Side-chain replacements in an antibody Fv against an RNA methyltransferase

The target is an RNA methyltransferase from the archaeal group Nitrososphaerota, and the sequence used here may be a single domain of it. The binding site is largely helical, with adjoining loops and a stretch of strand, and it mixes charged and hydrophobic side chains.

Target sequence: MRKFNLIVTTLRGQENLAAIELEDLLRSLGDESPQVSLTSVAGLITARTNLDPFEVINKVREIIKEEPWRIGNLMRLIPIEEVVESNLEEISQVVEKLSSKIPEDATFRITIEKRHTSLSSSEIIEMAAKKVNRKVNLKNPDWIILIEVVGAFTGISVIKPDQILSIAKLQKIR

Starting antibody Fv: VH: QVQLVQSGAEVKKPGASVKVSCKAFGYTFDHYGIHWVRQAPGQGLEWVGWINAYNGNTNYAQKFQGRVTMTRDTSISTAYMELSRLRSDDTAVYYCARQPVSLRAPEIWGQGTMVTVSS VL: DIQMTQSPSSVSASVGDRVTIACRASESIRFGLNWYQQRPGKAPQLLIYAVNHLQSGVPSRFSGSGSGTDFTLTINSLQPEDFATYYCQQFKGYTWTFGGGTKLEIK

Here is the predicted structure of the unmutated complex.
């Protein structure tokens, strides 16, 4: 029912190659049947893997350190913990559930990416933030509550700031 | 420019082995995979296998398992395909081809090596 | 191994014609399909990769489409240099299979 635990970005027009590359990458990491899907959003694909998406990100970071030329069509890997229908009530319920990952003395911010939706960012933030009994820090949060709206479905994660992998940035730095 | 140059034609008897070389020029050899594809006279293309030039990992078509060995020597930018226990139906042109990681297709091909197996 | 069935095995056409070549996989390969052109006595050349992406230098009269199991190569307004043999090829994972080829002949 909920279909993805990874969102992956690519250059517009390279989605077919990115999907194949992501399937092969996930298999090389031990997923024998990864489910990679194109979306209606240019430059965006999703995947369902039986691997831990946070561990996938760690392993891909190591691959780029050792073999920076190995990945050619994937730009960002974004771990997703829960997928719900794109409405304020379901989003806020999942934010409340996942916020238990944030230690009581830690800070957070909400980060939203919207695609193909009429949902208001301010309404999402206002409703979701009420459910999180933690301190807000917009500049230097300890944790990010990530809300990724993709049309009718929304992916939600509670992550450390460095748990979104930017492959393109790592390749340039190295 | 970028090119792959293969060893010359071979004539072999049934039961022998052949080793074809594929030397790379004009690019960083161990950043690419090398595929081997053969074509019998008047016939279509047949994939033999693949080698990762960086780590030496291979994957062979099921038909050739146990008879083919692919290796490479990164110090001289050269890939090799060895086919043993030759039969007359192994007579073909053997091509090597380079595959970039980002492009799931070989875009540069060697000139081909004719291997003839006859008594 | 995934089987690739290519049809027709040959076709006669005239310069300026539109030709469509079909390729079918025995199981879903999603977008894992390439097309090659091979002229007599020459190595194959990559024409289209990942179903519908033209390789650098390939004229826009070539196009590819399809997904899953059924794929097509279309050549609009044939030119004299297009008379060759065409192969589809699947690349799911690290295993490849070629179609049997389609010989395009001038009528």
């Amino acid at each position: 029912m909920r279909k993805f635990n990874l969102i992956v970005t690519t250059l517009r027009g390279q989605e077919n190659l990115a999907a194949i590359e992501l399937e092969d990458l996930l298999r090389s990491l031990g997923d024998e049947s990864p489910q990679v899907s194109l979306t209606s959003v240019a430059g965006l694909i999703t995947a369902r893997t039986n691997l831990d998406p946070f561990e996938v990100i760690n392993k891909v970071r190591e691959i780029i350190k050792e073999e920076p030329w190995r990945i050619g069509n994937l730009m960002r890997l974004i771990p997703i913990e829960e997928v719900v229908e794109s409405n304020l009530e379901e989003i806020s319920q999942v934010v409340e559930k996942l916020s238990s990952k944030i230690p009581e003395d830690a800070t957070f911010r909400i980060t939203i990416e919207k695609r193909h939706t009429s949902l208001s960012s301010s309404e999402i933030i206002e409703m979701a933030a009420k459910k999180v009994n933690r301190k807000v820090n917009l500049k230097n949060p300890d944790w990010i509550i990530l809300i990724e709206v993709v049309g009718a479905f929304t992916g939600i994660s509670v992550i450390k700031p460095d748990q979104i992998l930017s492959i393109a940035k790592l390749q340039k730095i190295r | 420019q970028v090119q792959l140059v293969q060893s010359g034609a071979e004539v072999k008897k049934p039961g022998a082995s052949v080793k074809v070389s594929c030397k790379a020029f004009g690019y960083t050899f161990d950043h690419y995979g090398i595929h081997w594809v053969r074509q019998a006279p008047g016939q279509g293309l047949e994939w033999v296998g693949w080698i990762n030039a960086y780590n030496g990992n291979t994957n062979y078509a099921q038909k050739f398992q146990g008879r083919v060995t692919m290796t490479r020597d990164t110090s001289i930018s050269t890939a090799y395909m060895e086919l043993s226990r030759l039969r007359s139906d192994d007579t073909a042109v053997y091509y090597c081809a380079r595959q970039p990681v980002s492009l799931r297709a070989p875009e540069i091909w060697g000139q081909g090596t004719m291997v003839t197996v006859s008594s | 191994d995934i089987q690739m069935t290519q049809s027709p095995s040959s076709v006669s056409a005239s310069v300026g014609d539109r030709v469509t070549i079909a390729c079918r996989a025995s199981e879903s390969i999603r977008f894992g399909l390439n097309w090659y052109q091979q002229r007599p006595g020459k190595a194959p050349q990559l024409l289209i990769y990942a179903v519908n992406h033209l390789q650098s230098g390939v004229p826009s009269r070539f196009s590819g489409s399809g997904s899953g199991t059924d794929f097509t190569l279309t050549i609009n307004s044939l030119q004299p240099e297009d008379f060759a043999t065409y192969y589809c090829q699947q690349f799911k994972g690290y295993t490849w299979t070629f179609g049997g080829g389609t010989k395009l002949e001038i009528k």

On the target, the helices contribute Asn16, Leu17, Ile20, Glu21, Glu23, Asp24 and Arg27, along with Glu66, Trp69 and Arg70. Val36 and Leu38 lie in a strand, while Gly13, Gln14, Glu67, Ile71, Gly72 and Asn73 lie in loops.

Binder residues are marked VH or VL and numbered sequentially along each chain. All structures and binding changes here are computed predictions, with no measurement behind them. Each trial makes one replacement in the reference, meaning the best design so far, which at first is the starting Fv.

Trial 1. Problem: Is VH D30T predicted to be a gain-of-affinity replacement? Solution: Yes, predicted affinity improves. In CDR-H1, the old aspartate and the new threonine both only graze target Trp69. The replacement removes a negative charge from the edge of the interface, but the contacts do not explain the gain. VH Thr30 is carried forward in the reference.

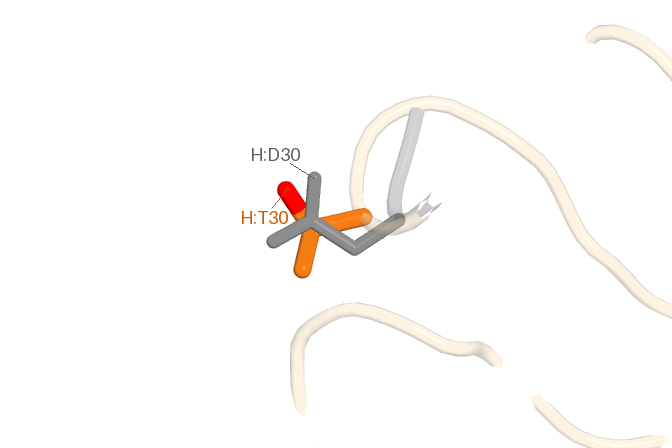
VH D30T, with no target residue close enough to draw; close-ups show the old side chain in gray, the new one in orange and target residues in blue. Each close-up shows one of several predicted models, with close polar atoms joined by dashes; the text follows the consensus of the predictions, so the two can differ.

Trial 2. Problem: In what direction, if any, would VL G93N move predicted binding? Solution: Downward. The CDR-L3 glycine hardly reaches target Asp24, whereas asparagine hydrogen-bonds to target Arg27, and VL Tyr94 comes to rest against Asp24. These added contacts do not account for the loss; possibly the loop needs the backbone freedom of glycine. VL Gly93 stays.

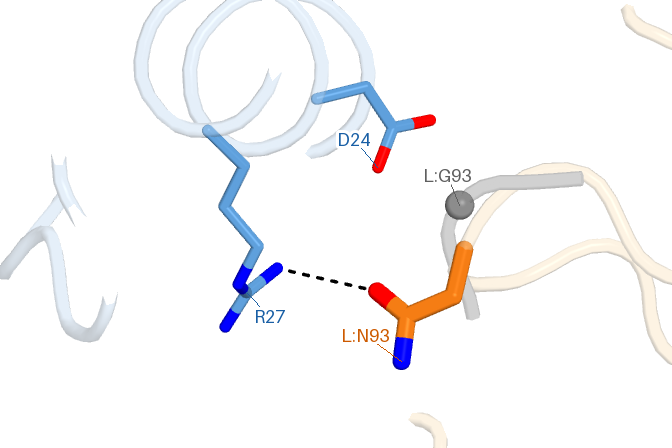
VL G93N beside target Asp24 and Arg27.

Trial 3. Problem: Is the VL G32R variant expected to be a poorer binder than the reference? Solution: No, it is predicted to be a far better one. This CDR-L1 glycine only brushes target Ile20. Arginine lies against Ile20 and forms salt bridges with target Glu23 and Asp24, although it also approaches the like charge of target Arg27. Nearby, VL His53 gains a hydrogen bond to target Asn16 and contact with Leu17. A long side chain with a polar tip probably suits this spot, where hydrophobic and acidic residues adjoin. VL Arg32 joins the reference.

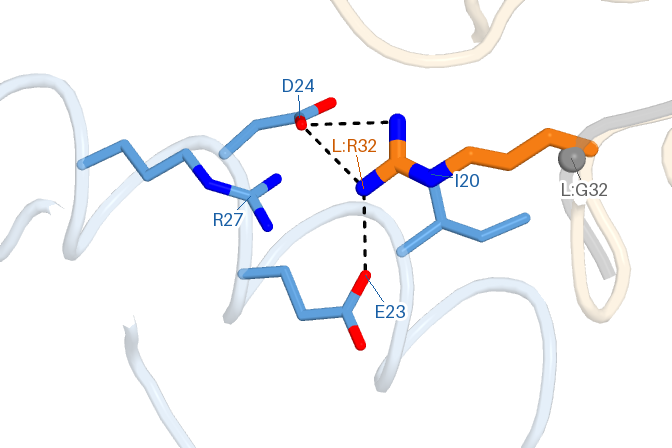
VL G32R with target Ile20, Glu23, Asp24 and Arg27.

Trial 4. Problem: Could you say whether, after VH H31D, the modelled binder attaches better than before? Solution: No, it is predicted to attach far less well. The CDR-H1 histidine rests against target Trp69, and with aspartate the complex cannot be placed reliably. A short, charged side chain is plausibly a poor partner for the tryptophan ring, though no dependable structure supports this. The reference keeps VH His31.

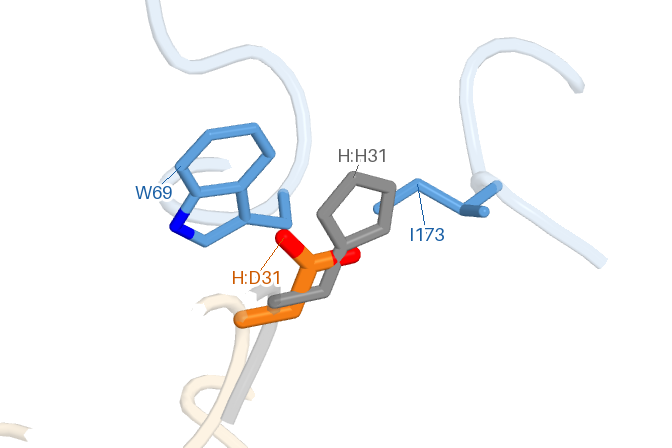
VH H31D with target Trp69 and Ile173.

Trial 5. Problem: Does VH Y54K leave predicted binding better or worse than that of the reference? Solution: Worse. The CDR-H2 tyrosine hydrogen-bonds to target Glu66 and lies against Glu67 and Trp69. Lysine exchanges all of this for a salt bridge with Glu67. The charge pairing apparently cannot repay the loss of the ring and its hydroxyl, and VH Tyr54 remains.

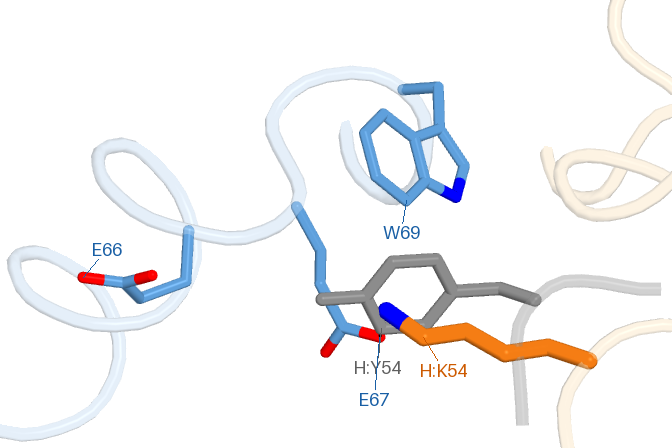
VH Y54K near target Glu66, Glu67 and Trp69.

Trial 6. Problem: Does VH H31F bring a gain in computed affinity? Solution: No, it reduces it. Phenylalanine sits against target Trp69 as histidine does, but VH Tyr54 loses its hydrogen bond to target Glu66. A ring alone seems insufficient here, and the smaller, polar histidine may fit better with the neighbouring loop. The reference is unchanged.

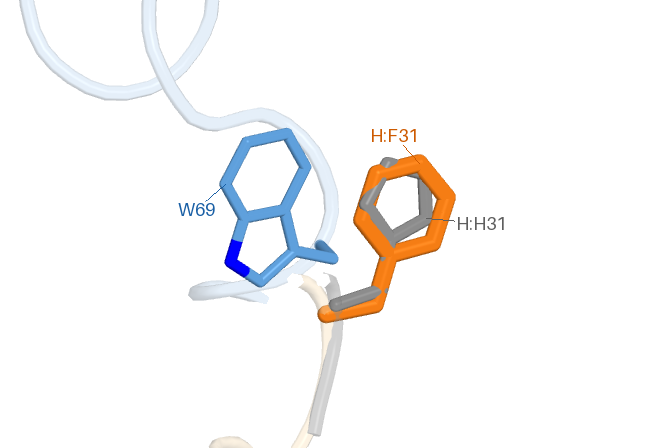
VH H31F beside target Trp69.

Trial 7. Problem: Which way, if at all, would VL H53T move modelled binding? Solution: Downward. In CDR-L2, histidine contacts target Gln14 and Leu17 and hydrogen-bonds to Asn16. Threonine makes no lasting contact with the target, and VL Ala50 also loses its hold on Leu17. Threonine is probably too short to span the gap, and VL His53 is retained.

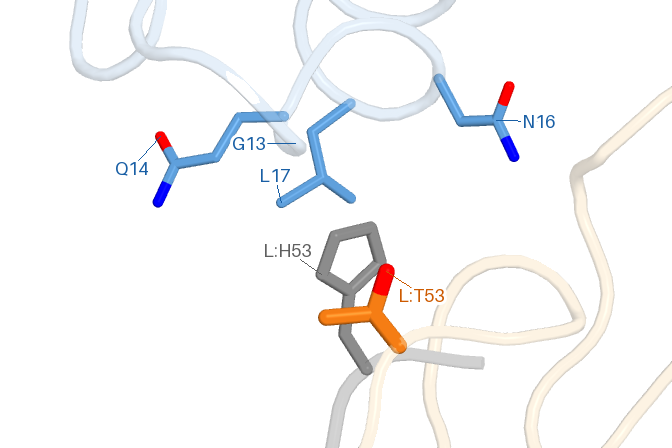
VL H53T with target Gly13, Gln14, Asn16 and Leu17.

Trial 8. Problem: Is the VL R32H variant predicted to bind more poorly than the reference? Solution: No, it comes out about equivalent. Histidine keeps the contact with target Ile20 and offers a hydrogen bond to Glu23 in place of arginine's salt bridges. VL Lys92 gains a salt bridge to target Glu23, while VH Tyr54 loses its bond to target Glu66 and VL Ala50 its contact with target Leu17. Gains and losses appear to cancel, and VL Arg32 stays.

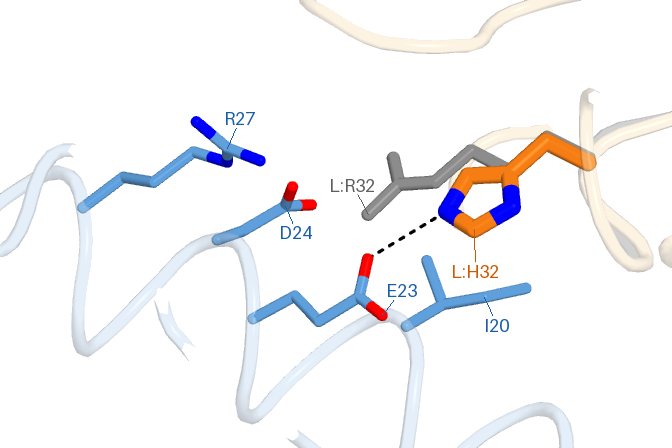
VL R32H with target Ile20, Glu23, Asp24 and Arg27.

Trial 9. Problem: Can you say whether the binder is expected to attach better after VL R32F? Solution: No, it is expected to attach much less well. Arginine engages target Ile20, Glu23 and Asp24, whereas the phenylalanine variant yields no trustworthy binding arrangement. Phenylalanine could in principle cover Ile20, but it has no hydrogen-bond donor for the adjoining acids, which may be the difficulty. The replacement is dropped.

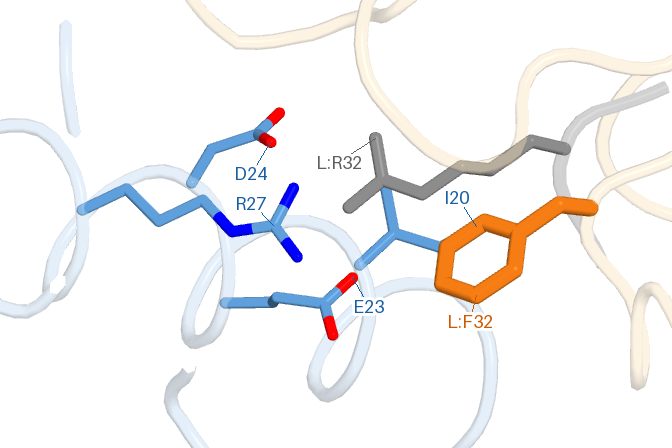
VL R32F with target Ile20, Glu23, Asp24 and Arg27.

Trial 10. Problem: Is computed binding better or worse with VL F91R than with the reference? Solution: Far worse. The CDR-L3 phenylalanine leans on target Ile20, and with arginine the position of the Fv is too uncertain to assign contacts. The likely cost is putting a charge where a hydrophobic ring meets a hydrophobic side chain. VL Phe91 is kept.

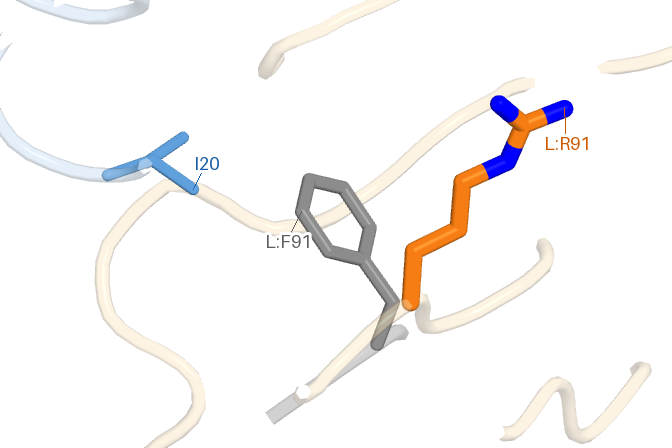
VL F91R beside target Ile20.

Trial 11. Problem: Is VL H53N a gain-of-affinity replacement in the model? Solution: No, predicted affinity falls sharply. Asparagine still touches target Leu17, but lacks histidine's contact with Gln14 and hydrogen bond to Asn16. Being able to hydrogen-bond seems of little use without suitable reach and geometry. The contacts do not explain why the loss is larger than with threonine. VL His53 stays.

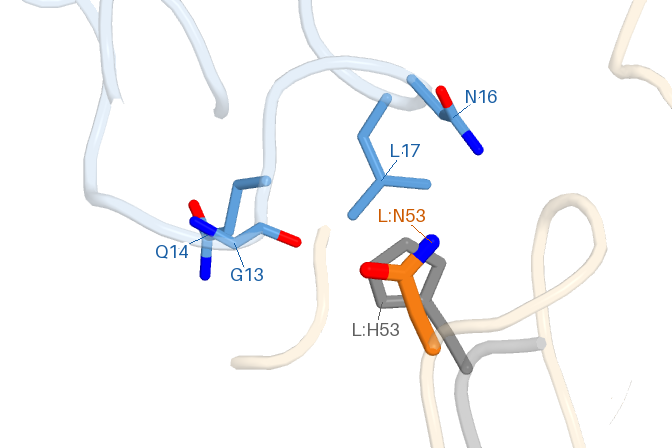
VL H53N with target Gly13, Gln14, Asn16 and Leu17.

Trial 12. Problem: In what direction, if any, does VH H31V shift expected binding? Solution: Steeply downward. Like histidine, valine contacts target Trp69, but the Fv shifts on the target and VH Tyr54 loses its interactions with Glu66, Glu67 and Trp69. The branched side chain may preserve its own contact at the expense of the neighbouring loop. The reference stands.

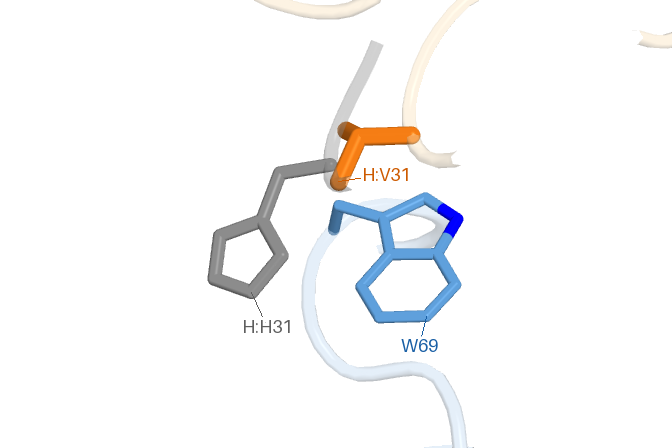
VH H31V beside target Trp69.

Trial 13. Problem: Is the VH Y54V variant modelled as a poorer binder than the reference? Solution: Yes, a far poorer one. Tyrosine reaches target Glu66, Glu67 and Trp69, while valine holds no stable contact, and VL Ala50 comes away from target Leu17. The loss exceeds that with lysine, perhaps because lysine at least supplies a salt bridge. VH Tyr54 is retained.

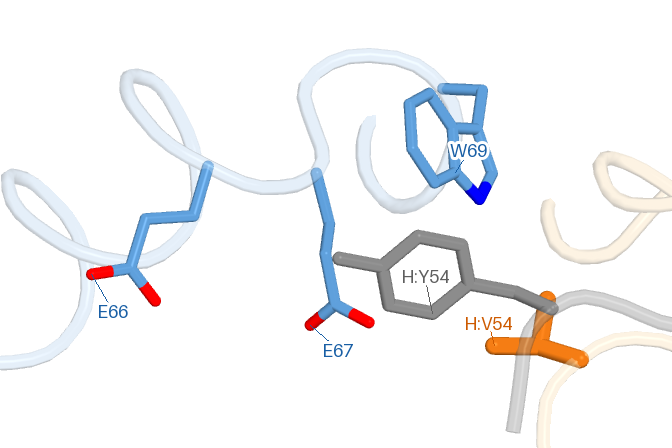
VH Y54V near target Glu66, Glu67 and Trp69.

Trial 14. Problem: Could you say whether predicted attachment is better after VL W96D? Solution: Yes, the binder is predicted to attach better. Neither tryptophan nor aspartate at this CDR-L3 position touches the target consistently, but VL Phe31 gains contact with target Ile20. The benefit may be indirect, with removal of a bulky ring letting nearby loops settle differently. VL Asp96 enters the reference alongside VH Thr30 and VL Arg32.

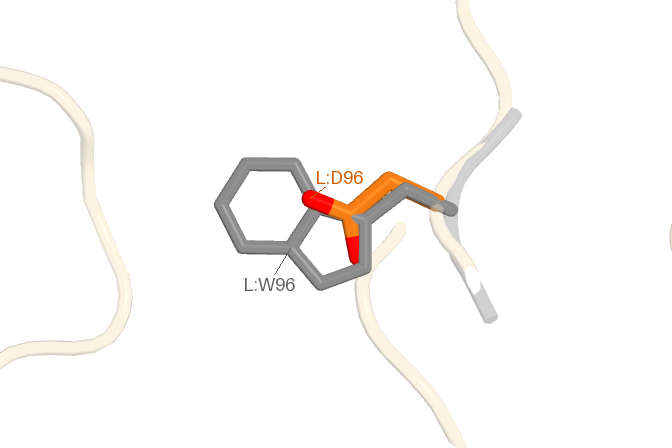
VL W96D, with no target residue close enough to draw.

Trial 15. Problem: Does VL Y49W leave modelled binding better or worse than that of the reference? Solution: Much worse. Both rings at this framework position lie against target Leu17, but with tryptophan, the VL Ala50 backbone and VL His53 lose their hydrogen bonds to target Asn16. The larger ring probably nudges CDR-L2 out of alignment. VL Tyr49 remains.

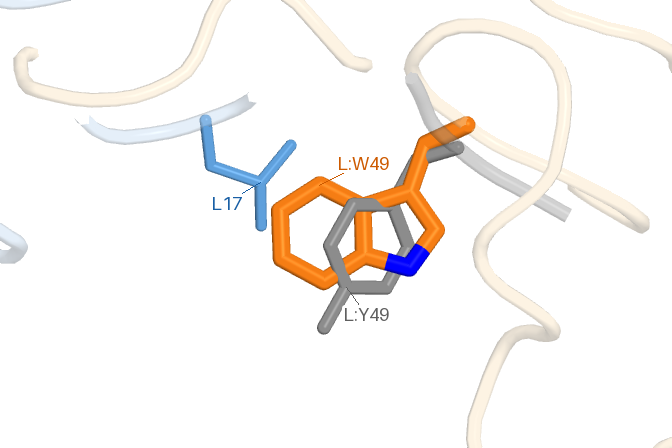
VL Y49W beside target Leu17.

Trial 16. Problem: With VL Asp96 now present, does VL R32H raise predicted affinity? Solution: No, it is about unchanged. Histidine again rests on target Ile20 and hydrogen-bonds to Glu23, giving up arginine's salt bridges. VH Leu103 gains contact with target Leu17 and VL Phe31 with target Ala19, while VL Lys92 comes near the like charge of target Arg27. A tie in both backgrounds suggests that salt bridges from this position are dispensable if packing and a polar contact survive. The reference keeps VL Arg32.

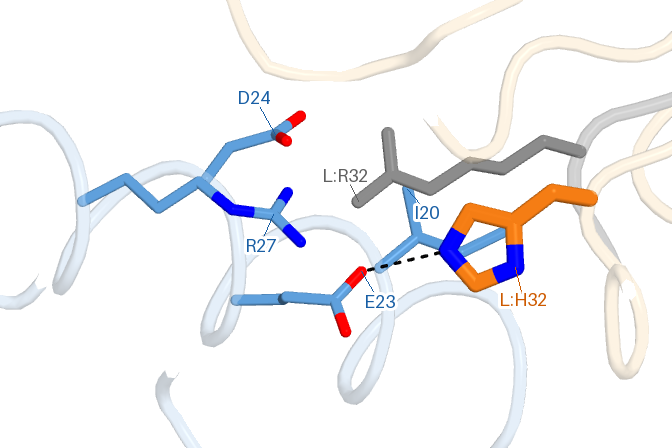
VL R32H among target Ile20, Glu23, Asp24 and Arg27.

Trial 17. Problem: Which way, if any, would VL H53W move computed binding? Solution: Far downward. Tryptophan keeps the contact with target Leu17 and adds Gln14, but lacks histidine's hydrogen bond to Asn16. VL Ala50 and VL Asn52 lose their bonds to Asn16 too, and VL Phe31 leaves target Ile20, although VH Ser102 gains a backbone hydrogen bond to target Asn73. The extra bulk appears to break up the polar network around Asn16. VL His53 stays.

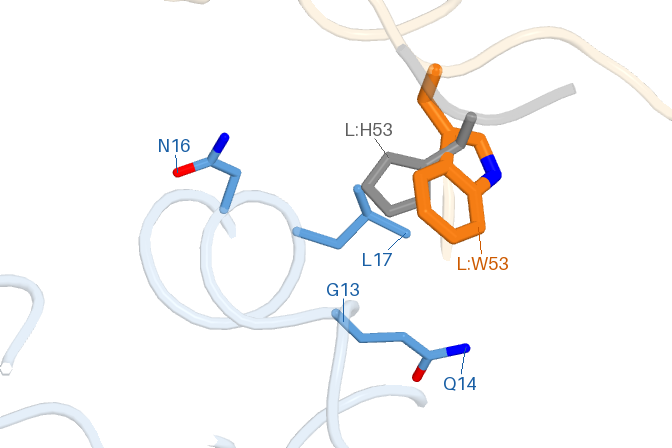
VL H53W with target Gly13, Gln14, Asn16 and Leu17.

The best design of the series is the reference from trial 14, VH D30T + VL G32R + VL W96D. It is predicted to bind far better than the starting Fv, and its interface is modelled with confidence.

Final sequence: VH: QVQLVQSGAEVKKPGASVKVSCKAFGYTFTHYGIHWVRQAPGQGLEWVGWINAYNGNTNYAQKFQGRVTMTRDTSISTAYMELSRLRSDDTAVYYCARQPVSLRAPEIWGQGTMVTVSS VL: DIQMTQSPSSVSASVGDRVTIACRASESIRFRLNWYQQRPGKAPQLLIYAVNHLQSGVPSRFSGSGSGTDFTLTINSLQPEDFATYYCQQFKGYTDTFGGGTKLEIK

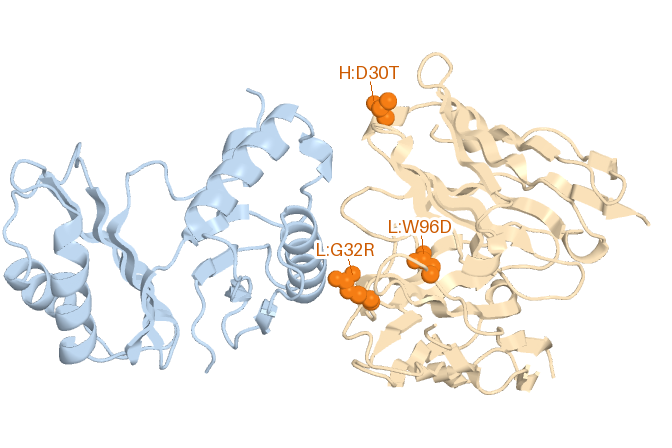
The whole final complex, with the target in pale blue, the binder in pale orange and the side chains that differ from the start as orange spheres.

Around target Ile20, Glu23 and Asp24, the predictions favor hydrophobic packing bordered by partners for the acids. VL position 32 does best with a side chain that both covers Ile20 and bonds to Glu23, with arginine and histidine about equal and glycine and phenylalanine far behind. VL Phe91 and VL Phe31 supply rings against Ile20. VL Arg30 and VH Arg104 form salt bridges with Glu23 and Asp24 respectively, though no trial varies them.

At target Asn16 and Leu17, the predictions favor histidine at VL 53 and tyrosine at VL 49. Every replacement tried at either position loses hydrogen bonding to Asn16 and lowers predicted binding. Around target Trp69 and Glu67, they favor histidine at VH 31 and tyrosine at VH 54, both rings with a polar group. Where direct contact is faint or absent, the preferred residues are threonine at VH 30, glycine at VL 93 and aspartate at VL 96, for less certain reasons.

The predictions argue against exchanging the contacting rings for charged or short side chains, and against enlarging those near target Asn16 to tryptophan. They also suggest judging a replacement by what happens to its neighbours, since a side chain can keep its own contact while the surrounding ones are lost.